# Nanobody substitutions at the surface of a pyrimidine dimer DNA glycosylase

The target is a pyrimidine dimer DNA glycosylase, or possibly one domain of it. The nanobody covers a largely helical site bordered by loops, where nonpolar side chains lie among charged ones.

Target sequence: MRMWLVPPSHMCRKHLLGEHVELHMLLGTLKKGKSITGFLSGGLIDPCRMYKRHGELVREMERRGYAHNSPLTEEECTEALRDYDCSTAHIDINANALELRRRCRECARLIPPEAVQS

Starting nanobody: QVQLVESGGGLVQAGGSLRLSCAASGSTSSLDIVGWYRQAPGKERELVAAIILRPGDTYYADSVKGRFTISRDNAKNTVYLQMNSLKPEDTAVYYCAALDTGRSELYWGQGTQVTVSS

Predicted structure:
């Protein structure tokens, strides 16, 4: 599981849809009480950002005309995270933008050079 | 209730191919996303591929892009993962996961072993 947190408009279709899928899988995992410790220690996810990020991804998907039927409510996220310490996660968004540009030609085209800081 | 049964795993030489199947039974009409995860010994479960059942958009992890293809047969309630050009690093237990996004209900299969020998 991985949350990029890069502006959704800078992500190619595959990475945009991929993060959207990962957020739903993250919520489902948390609701089942399964461990997410490895993803947290790897700096790959920030569960407390799940609701806001989902909304950002959905708005961009709608702007692009991608159909989806995938509601995710704030109440569900709050309940799933009630025992989770929000201060433990750290995601380096600039490093993620650099990685997307490195690994993906389409994302490199969408992420302007001035949006990335070294 | 939804039950998922994976099949098609086995031992294969590097460069070979396998097709995994995920057969779903029960209340399957509410499923929105089906994904394949894999877990190698001592590693975390990672998303490999997913399909958004309506309208059929697909996602692939960068490590398998161009080699793996996810597809579905709605008449059989079955999702497939065609794995080509297999590498030893693809060795893992492969899990089917299905998600009812409206209820945030996540279902897992039992897993099927894929072993790629060099």
């Amino acid at each position: 599981m991985r949350m990029w947190l890069v502006p959704p408009s800078h992500m190619c279709r595959k990475h945009l849809l991929g993060e959207h899928v990962e957020l739903h899988m993250l919520l489902g995992t948390l609701k089942k009480g399964k461990s997410i410790t490895g993803f947290l220690s790897g700096g790959l996810i920030d569960p407390c950002r799940m609701y806001k990020r989902h909304g950002e991804l959905v708005r961009e998907m709608e702007r692009r005309g991608y159909a989806h039927n995938s509601p995710l409510t704030e109440e569900e996220c709050t309940e799933a995270l009630r025992d989770y310490d929000c201060s433990t996660a750290h995601i380096d968004i600039n490093a993620n933008a650099l990685e997307l540009r490195r690994r993906c030609r389409e994302c490199a085209r969408l992420i302007p050079p001035e949006a990335v800081q070294s | 209730q939804v039950q998922l049964v994976e099949s098609g795993g086995g031992l294969v030489q590097a460069g070979g191919s396998l097709r995994l199947s995920c057969a779903a039974s029960g209340s399957t009409s509410s499923l929105d996303i089906v994904g394949w995860y894999r877990q190698a010994p001592g590693k975390e479960r990672e998303l490999v591929a997913a399909i958004i059942l309506r309208p059929g958009d697909t996602y692939y992890a960068d490590s398998v892009k161009g080699r793996f293809t996810i597809s579905r047969d709605n008449a059989k309630n079955t999702v497939y993962l065609q794995m080509n050009s297999l590498k030893p690093e693809d060795t893992a237990v492969y899990y089917c996961a299905a998600l009812d996004t409206g209820r945030s209900e996540l279902y897992w299969g039992q897993g099927t072993q894929v072993t790629v020998s060099s």

All structures and binding effects described here are computed predictions, and none is an experimental measurement. Residues are numbered sequentially along each chain, without an antibody numbering scheme.

Initially, binder I33, A50 and I52 gather around target V21, while binder Y37, A97 and L106 meet target M25. Binder D57 and D62 form salt bridges with target R13 and R103, respectively. This nanobody is the first working design, the standard against which each round is compared.

## Round 1: Y59→F + S104→T

With Y59→F + S104→T, the variant ranks lower and is set aside. In the working design, CDR2 residue Y59 rests on target G18, and CDR3 residue S104 touches target K31 and hydrogen-bonds to E76. One substitution removes a hydroxyl and the other adds a methyl branch, but the variant cannot be placed reliably, so the cause is unresolved.

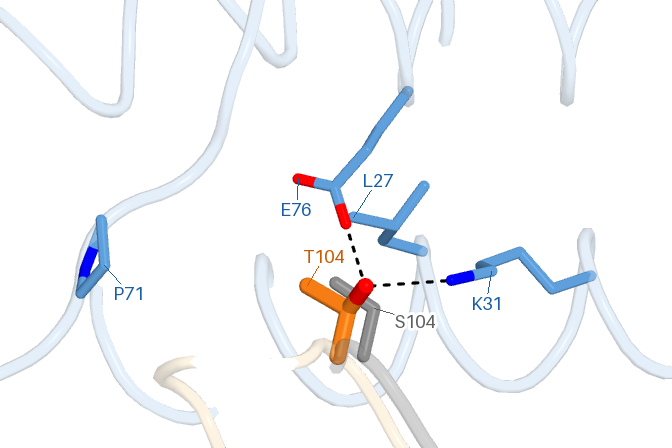
Binder S104→T, with the old side chain gray, the new one orange and target L27, K31, P71 and E76 blue. The close-ups each come from a single predicted structure, whose polar contacts are dashed; the discussion ignores those that don't recur across predictions.

## Round 2: S104→F + L106→A

S104→F + L106→A ranks higher and becomes the working design. Phenylalanine trades serine's hydrogen bond for broad packing against target L27, K31, P71, L72, T73 and E76. Nearby in CDR3, alanine keeps leucine's contact with target G28 but loses those with M25 and K32. In the framework, binder Y37 and R45 gain hydrogen bonds to target E22 and M1, respectively. Either substitution could account for the gain.

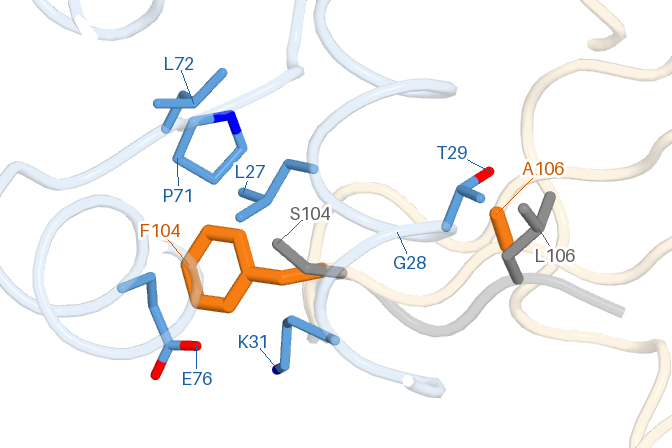
Binder S104→F + L106→A beside target L27, G28, K31, P71 and E76.

## Round 3: D57→F + F104→S

The pair D57→F + F104→S ranks higher, and both are carried forward. In CDR2, position 57 exchanges its salt bridge with target R13 for packing against R13 and L17, whose hydrocarbon portions can accommodate a ring. The restored S104 covers less surface but regains its hydrogen bond to target E76. Their separate contributions are unknown.

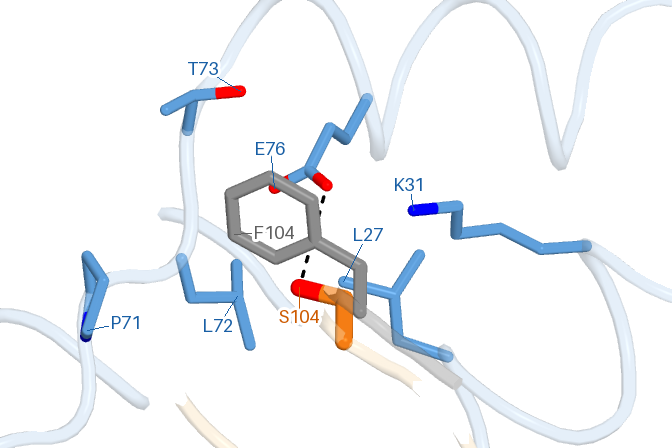
Binder F104→S among target L27, K31, P71, L72, T73 and E76.

## Round 4: I33→N + Y59→K

I33→N + Y59→K ranks far lower, leaving the working design unchanged. Beforehand, I33 in CDR1 contacts target V21, and binder Y59 lies against target K14 and G18. No dependable arrangement emerges for the variant. An amide beside valine and a positive charge near lysine are both plausible liabilities.

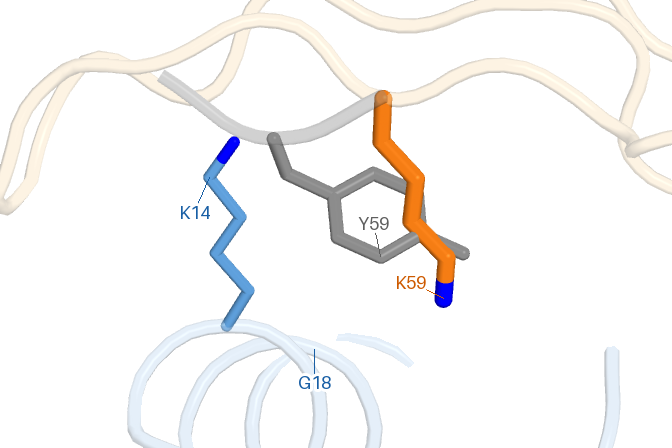
Binder Y59→K near target K14 and G18.

## Round 5: Y59→T

Y59→T ranks about level with the working design, which keeps tyrosine. Threonine preserves the contacts with target K14 and G18, adds L17 and hydrogen-bonds to the K14 backbone. Meanwhile, target V21 gains binder A50 but loses L47 and I52. A ring at position 59 thus appears dispensable when a small, neutral side chain makes contacts of its own.

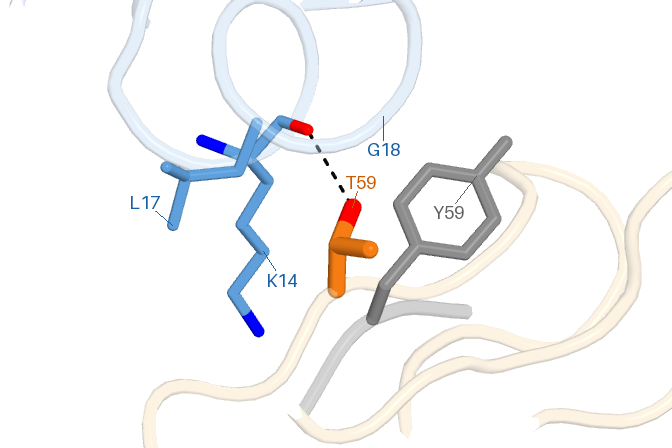
Binder Y59→T with target K14, L17 and G18.

## Round 6: Y59→D

With Y59→D, the design ranks far lower, and tyrosine stays. The complex is too uncertain to show what replaces the packing on target K14 and G18. Although aspartate might seem a partner for that lysine, the cost of withdrawing a short, charged side chain from water may outweigh any attraction.

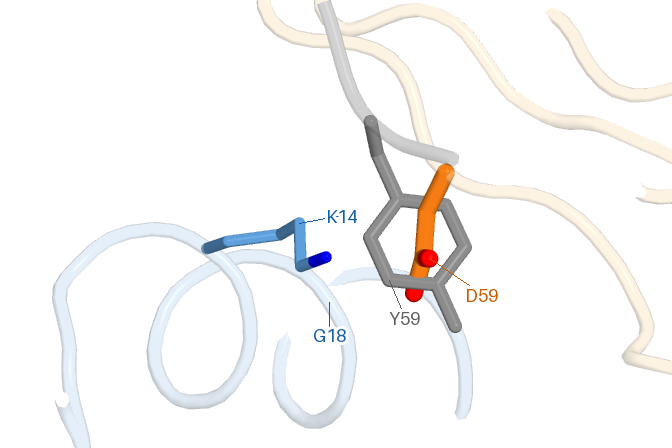
Binder Y59→D near target K14 and G18.

## Round 7: S104→W

The substitution S104→W ranks far lower and is dropped. Serine contacts target L27 and K31 and hydrogen-bonds to E76, whereas the tryptophan variant has no reliable placement. Phenylalanine also lacks that bond yet is accommodated in round 2, so the larger indole may simply exceed the available room.

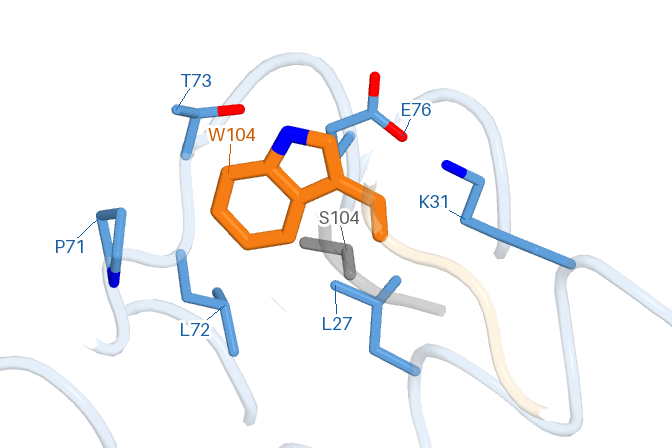
Binder S104→W among target L27, K31, P71, L72, T73 and E76.

## Round 8: P55→A

P55→A ranks higher and enters the working design. Proline only grazes target R13, while alanine forms a backbone hydrogen bond to it. The neighboring binder R54 also gains contact with target H68 and N69. Removing the proline ring frees a backbone NH and relaxes a constraint, which probably lets CDR2 settle against the target.

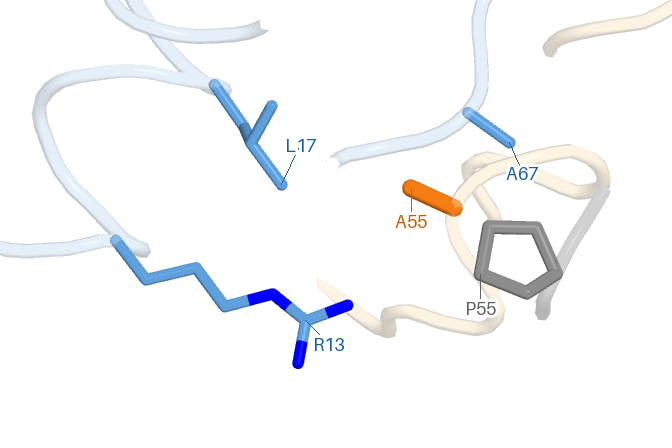
Binder P55→A beside target R13, L17 and A67.

## Round 9: L99→T + S104→E + A106→W

Together, L99→T + S104→E + A106→W rank far lower, and none is kept. In the working design, L99 contacts target H24 and M25, S104 bonds to target E76, and A106 sits against target M25 and G28. The variant yields no trustworthy complex. Reduced nonpolar packing at 99, repulsion between glutamates at 104 and crowding at 106 are all possible causes.

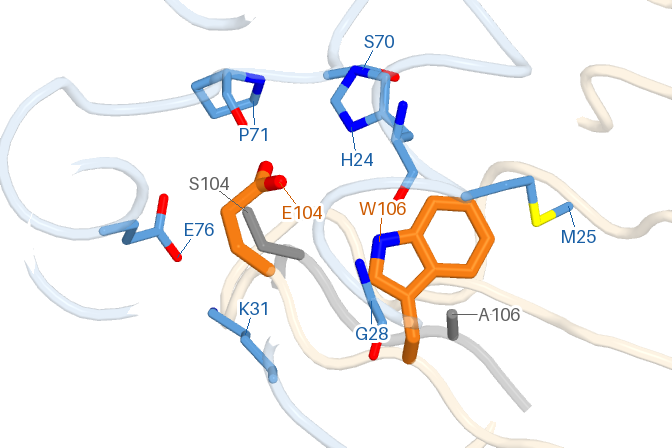
Binder S104→E + A106→W with target H24, M25, G28, K31 and E76.

## Round 10: L99→I + T101→L

The variant carrying L99→I + T101→L ranks far lower and is discarded. Isoleucine still meets target H24 and M25. At CDR3 position 101, leucine retains packing on target H24 and S70 but lacks the hydroxyl that bonds to the N69 backbone. Binder R54 also loses target H68 and N69, and binder F57 loses target K14. These losses may explain the drop, though neither substitution is isolated.

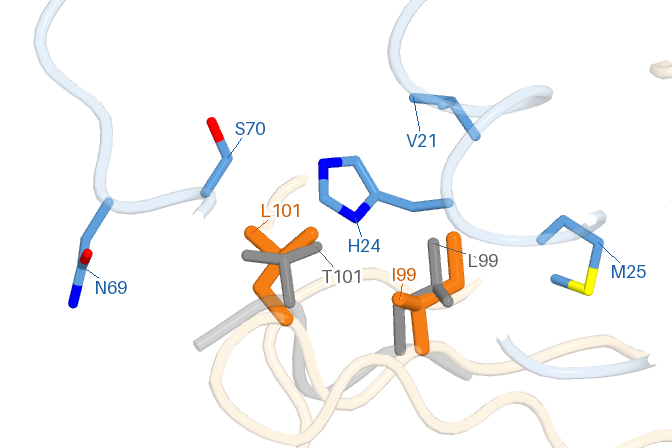
Binder L99→I + T101→L near target V21, H24, M25, N69 and S70.

## Round 11: L99→Y

L99→Y ranks higher and is adopted. Where leucine packs against target H24 and M25, tyrosine concentrates on H24, supplying both packing and a hydrogen bond. That combination plausibly suits histidine, which is itself aromatic and polar. Elsewhere in CDR3, E105 reaches target K32 and A106 forms a backbone bond with target G28, although A97 and T101 lose packing.

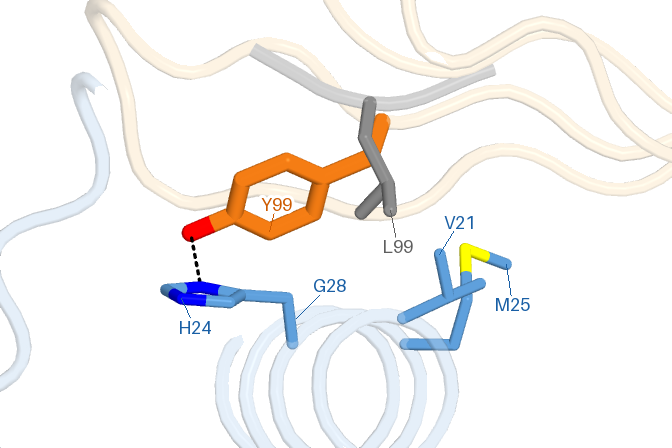
Binder L99→Y beside target V21, H24, M25 and G28.

## Round 12: I52→Q + Y107→D

With I52→Q + Y107→D, the nanobody ranks far lower, so the working design stands. Glutamine gives up the CDR2 contact with target V21 and merely brushes H20. In CDR3, aspartate replaces tyrosine's packing on target K32 with a salt bridge. The nanobody shifts, and its Y37 loses the hydrogen bond to target E22. The new charge pair apparently cannot offset these disruptions.

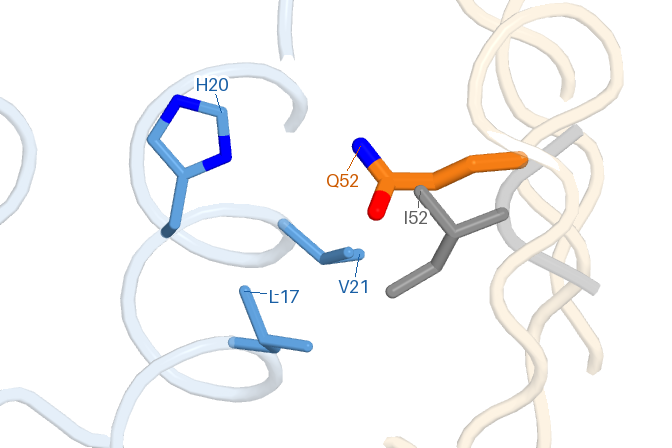
Binder I52→Q with target L17, H20 and V21.

## Round 13: A98→F + G102→R

A98→F + G102→R leaves the ranking essentially unchanged, and the pair is not taken up. Position 98 only skims target M25 with either side chain, and position 102 makes no lasting target contact. Although binder I52 gains target L17, the added CDR3 bulk seems to lie mostly outside the interface.

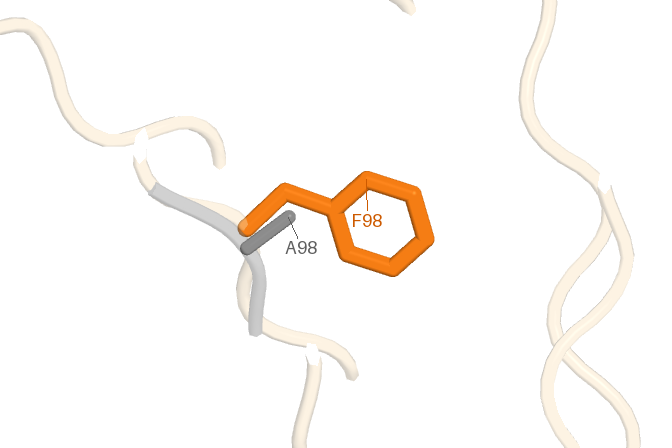
Binder A98→F, with no target residue close enough to be drawn.

## Round 14: Y107→W

Y107→W ranks about the same, so tyrosine remains. Both rings rest against target K32. Lysine's long side chain offers a surface for either aromatic residue, and the larger ring finds no additional partner.

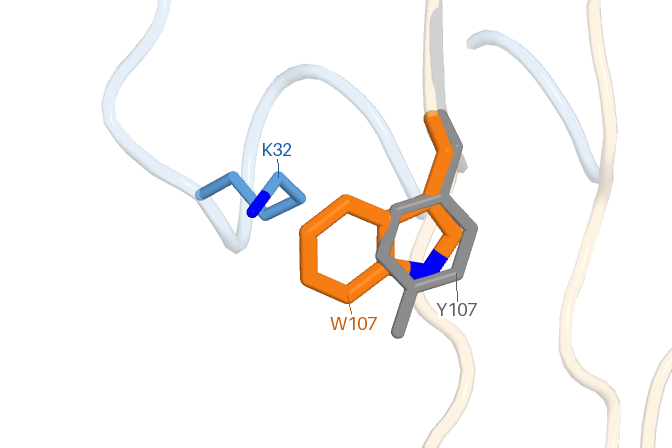
Binder Y107→W beside target K32.

## Round 15: A97→V + Y99→V

The combination A97→V + Y99→V ranks far lower and is not retained. V97 packs against target M25, which alanine scarcely reaches. V99 contacts target H24 and M25 but cannot reproduce tyrosine's hydrogen bond, and binder E105 loses target K32. Given round 11, removing tyrosine is a likely cost, though V97 may contribute.

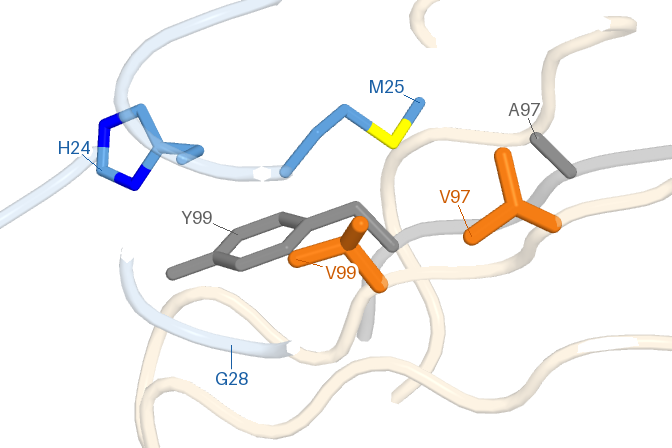
Binder A97→V + Y99→V near target H24, M25 and G28.

## Round 16: I52→L + A98→F + T101→I

I52→L + A98→F + T101→I ranks higher, and all three join the working design. L52 keeps target V21 and adds L17, while F98 remains at the fringe of target M25. I101 exchanges the hydrogen bond to the target N69 backbone for packing on S70 and P71, whose ring offers a nonpolar surface. That bond is therefore not essential in this setting. Framework W108 gains target M1 and K34, and binder R45 adds a backbone bond with target F39. No single substitution can be credited.

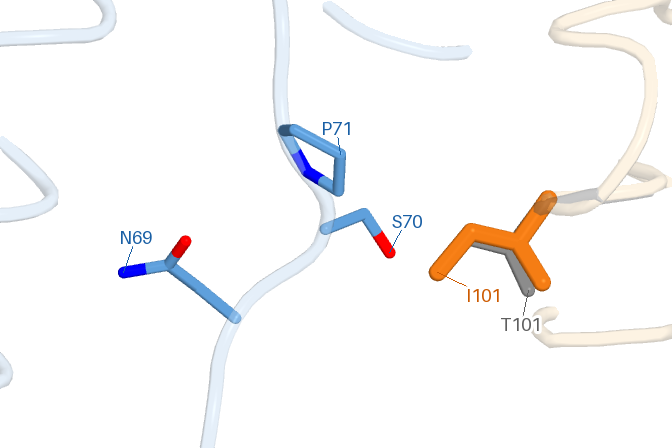
Binder T101→I beside target N69, S70 and P71.

## Round 17: R54→N + F57→Y + Y99→L

With R54→N + F57→Y + Y99→L, the design ranks far lower, and none is carried forward. N54 replaces packing on target N69 with a hydrogen bond to its backbone. Y57 keeps target R13 and L17 but loses K14. L99 regains target M25 at the expense of the hydrogen bond to H24. Binder D32 and D62 also lose their bonds to target S70 and H15. Reversing round 11 probably contributes, but the other substitutions may matter too.

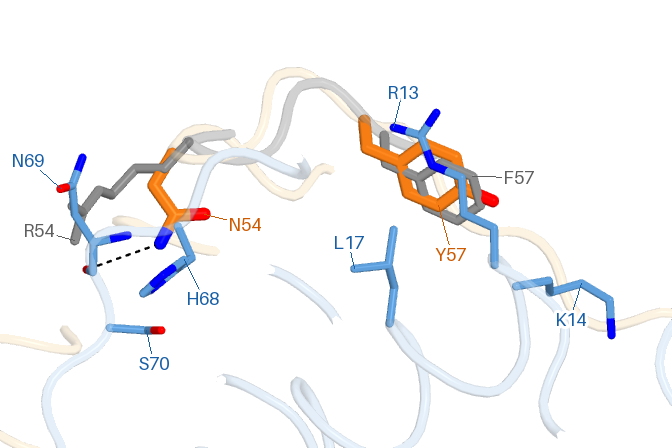
Binder R54→N + F57→Y with target R13, K14, L17, H68, N69 and S70.

## The final design

The best design overall comes from round 16. It ranks far higher than the start and has a confidently predicted interface. It carries I52→L + P55→A + D57→F + A98→F + L99→Y + T101→I + L106→A.

Final nanobody: QVQLVESGGGLVQAGGSLRLSCAASGSTSSLDIVGWYRQAPGKERELVAAILLRAGFTYYADSVKGRFTISRDNAKNTVYLQMNSLKPEDTAVYYCAFYDIGRSEAYWGQGTQVTVSS

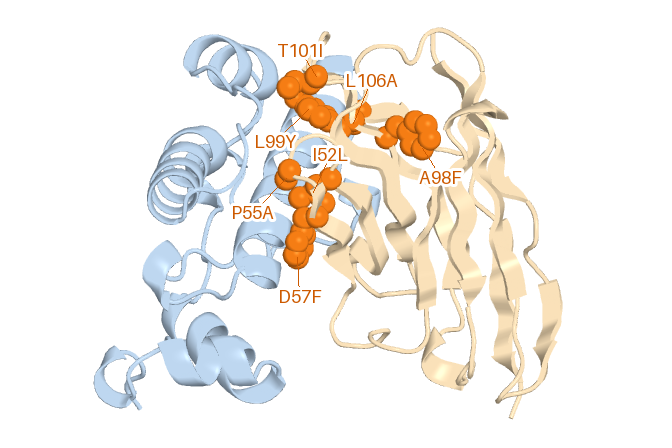
The final complex, with the target pale blue, the binder pale orange and side chains that differ from the start as orange spheres.

## What this target wants from a binder

The predictions favor nonpolar coverage of target L17, V21 and M25, supplied by binder I33, Y37, L47, L52, F57, A106 and W108. Polar contacts accompany it: binder Y37 bonds to target E22, binder S104 to target E76, and binder D62 to target K14, H15 and R103.

The clearest gains in predicted binding come from tyrosine at 99, which packs against and hydrogen-bonds to target H24, and alanine at 55, whose backbone engages target R13. Binder L52, F57, I101 and the small A106 are favored only as parts of combinations, and F98 has no demonstrated benefit. Position 59 accepts tyrosine or threonine, and 107 accepts tyrosine or tryptophan.

The predictions argue most directly against aspartate at 59 and tryptophan at 104. Less certainly, because the evidence comes from combined substitutions, they disfavor polar side chains at 33 and 52, lysine at 59, glutamate at 104 and tryptophan at 106.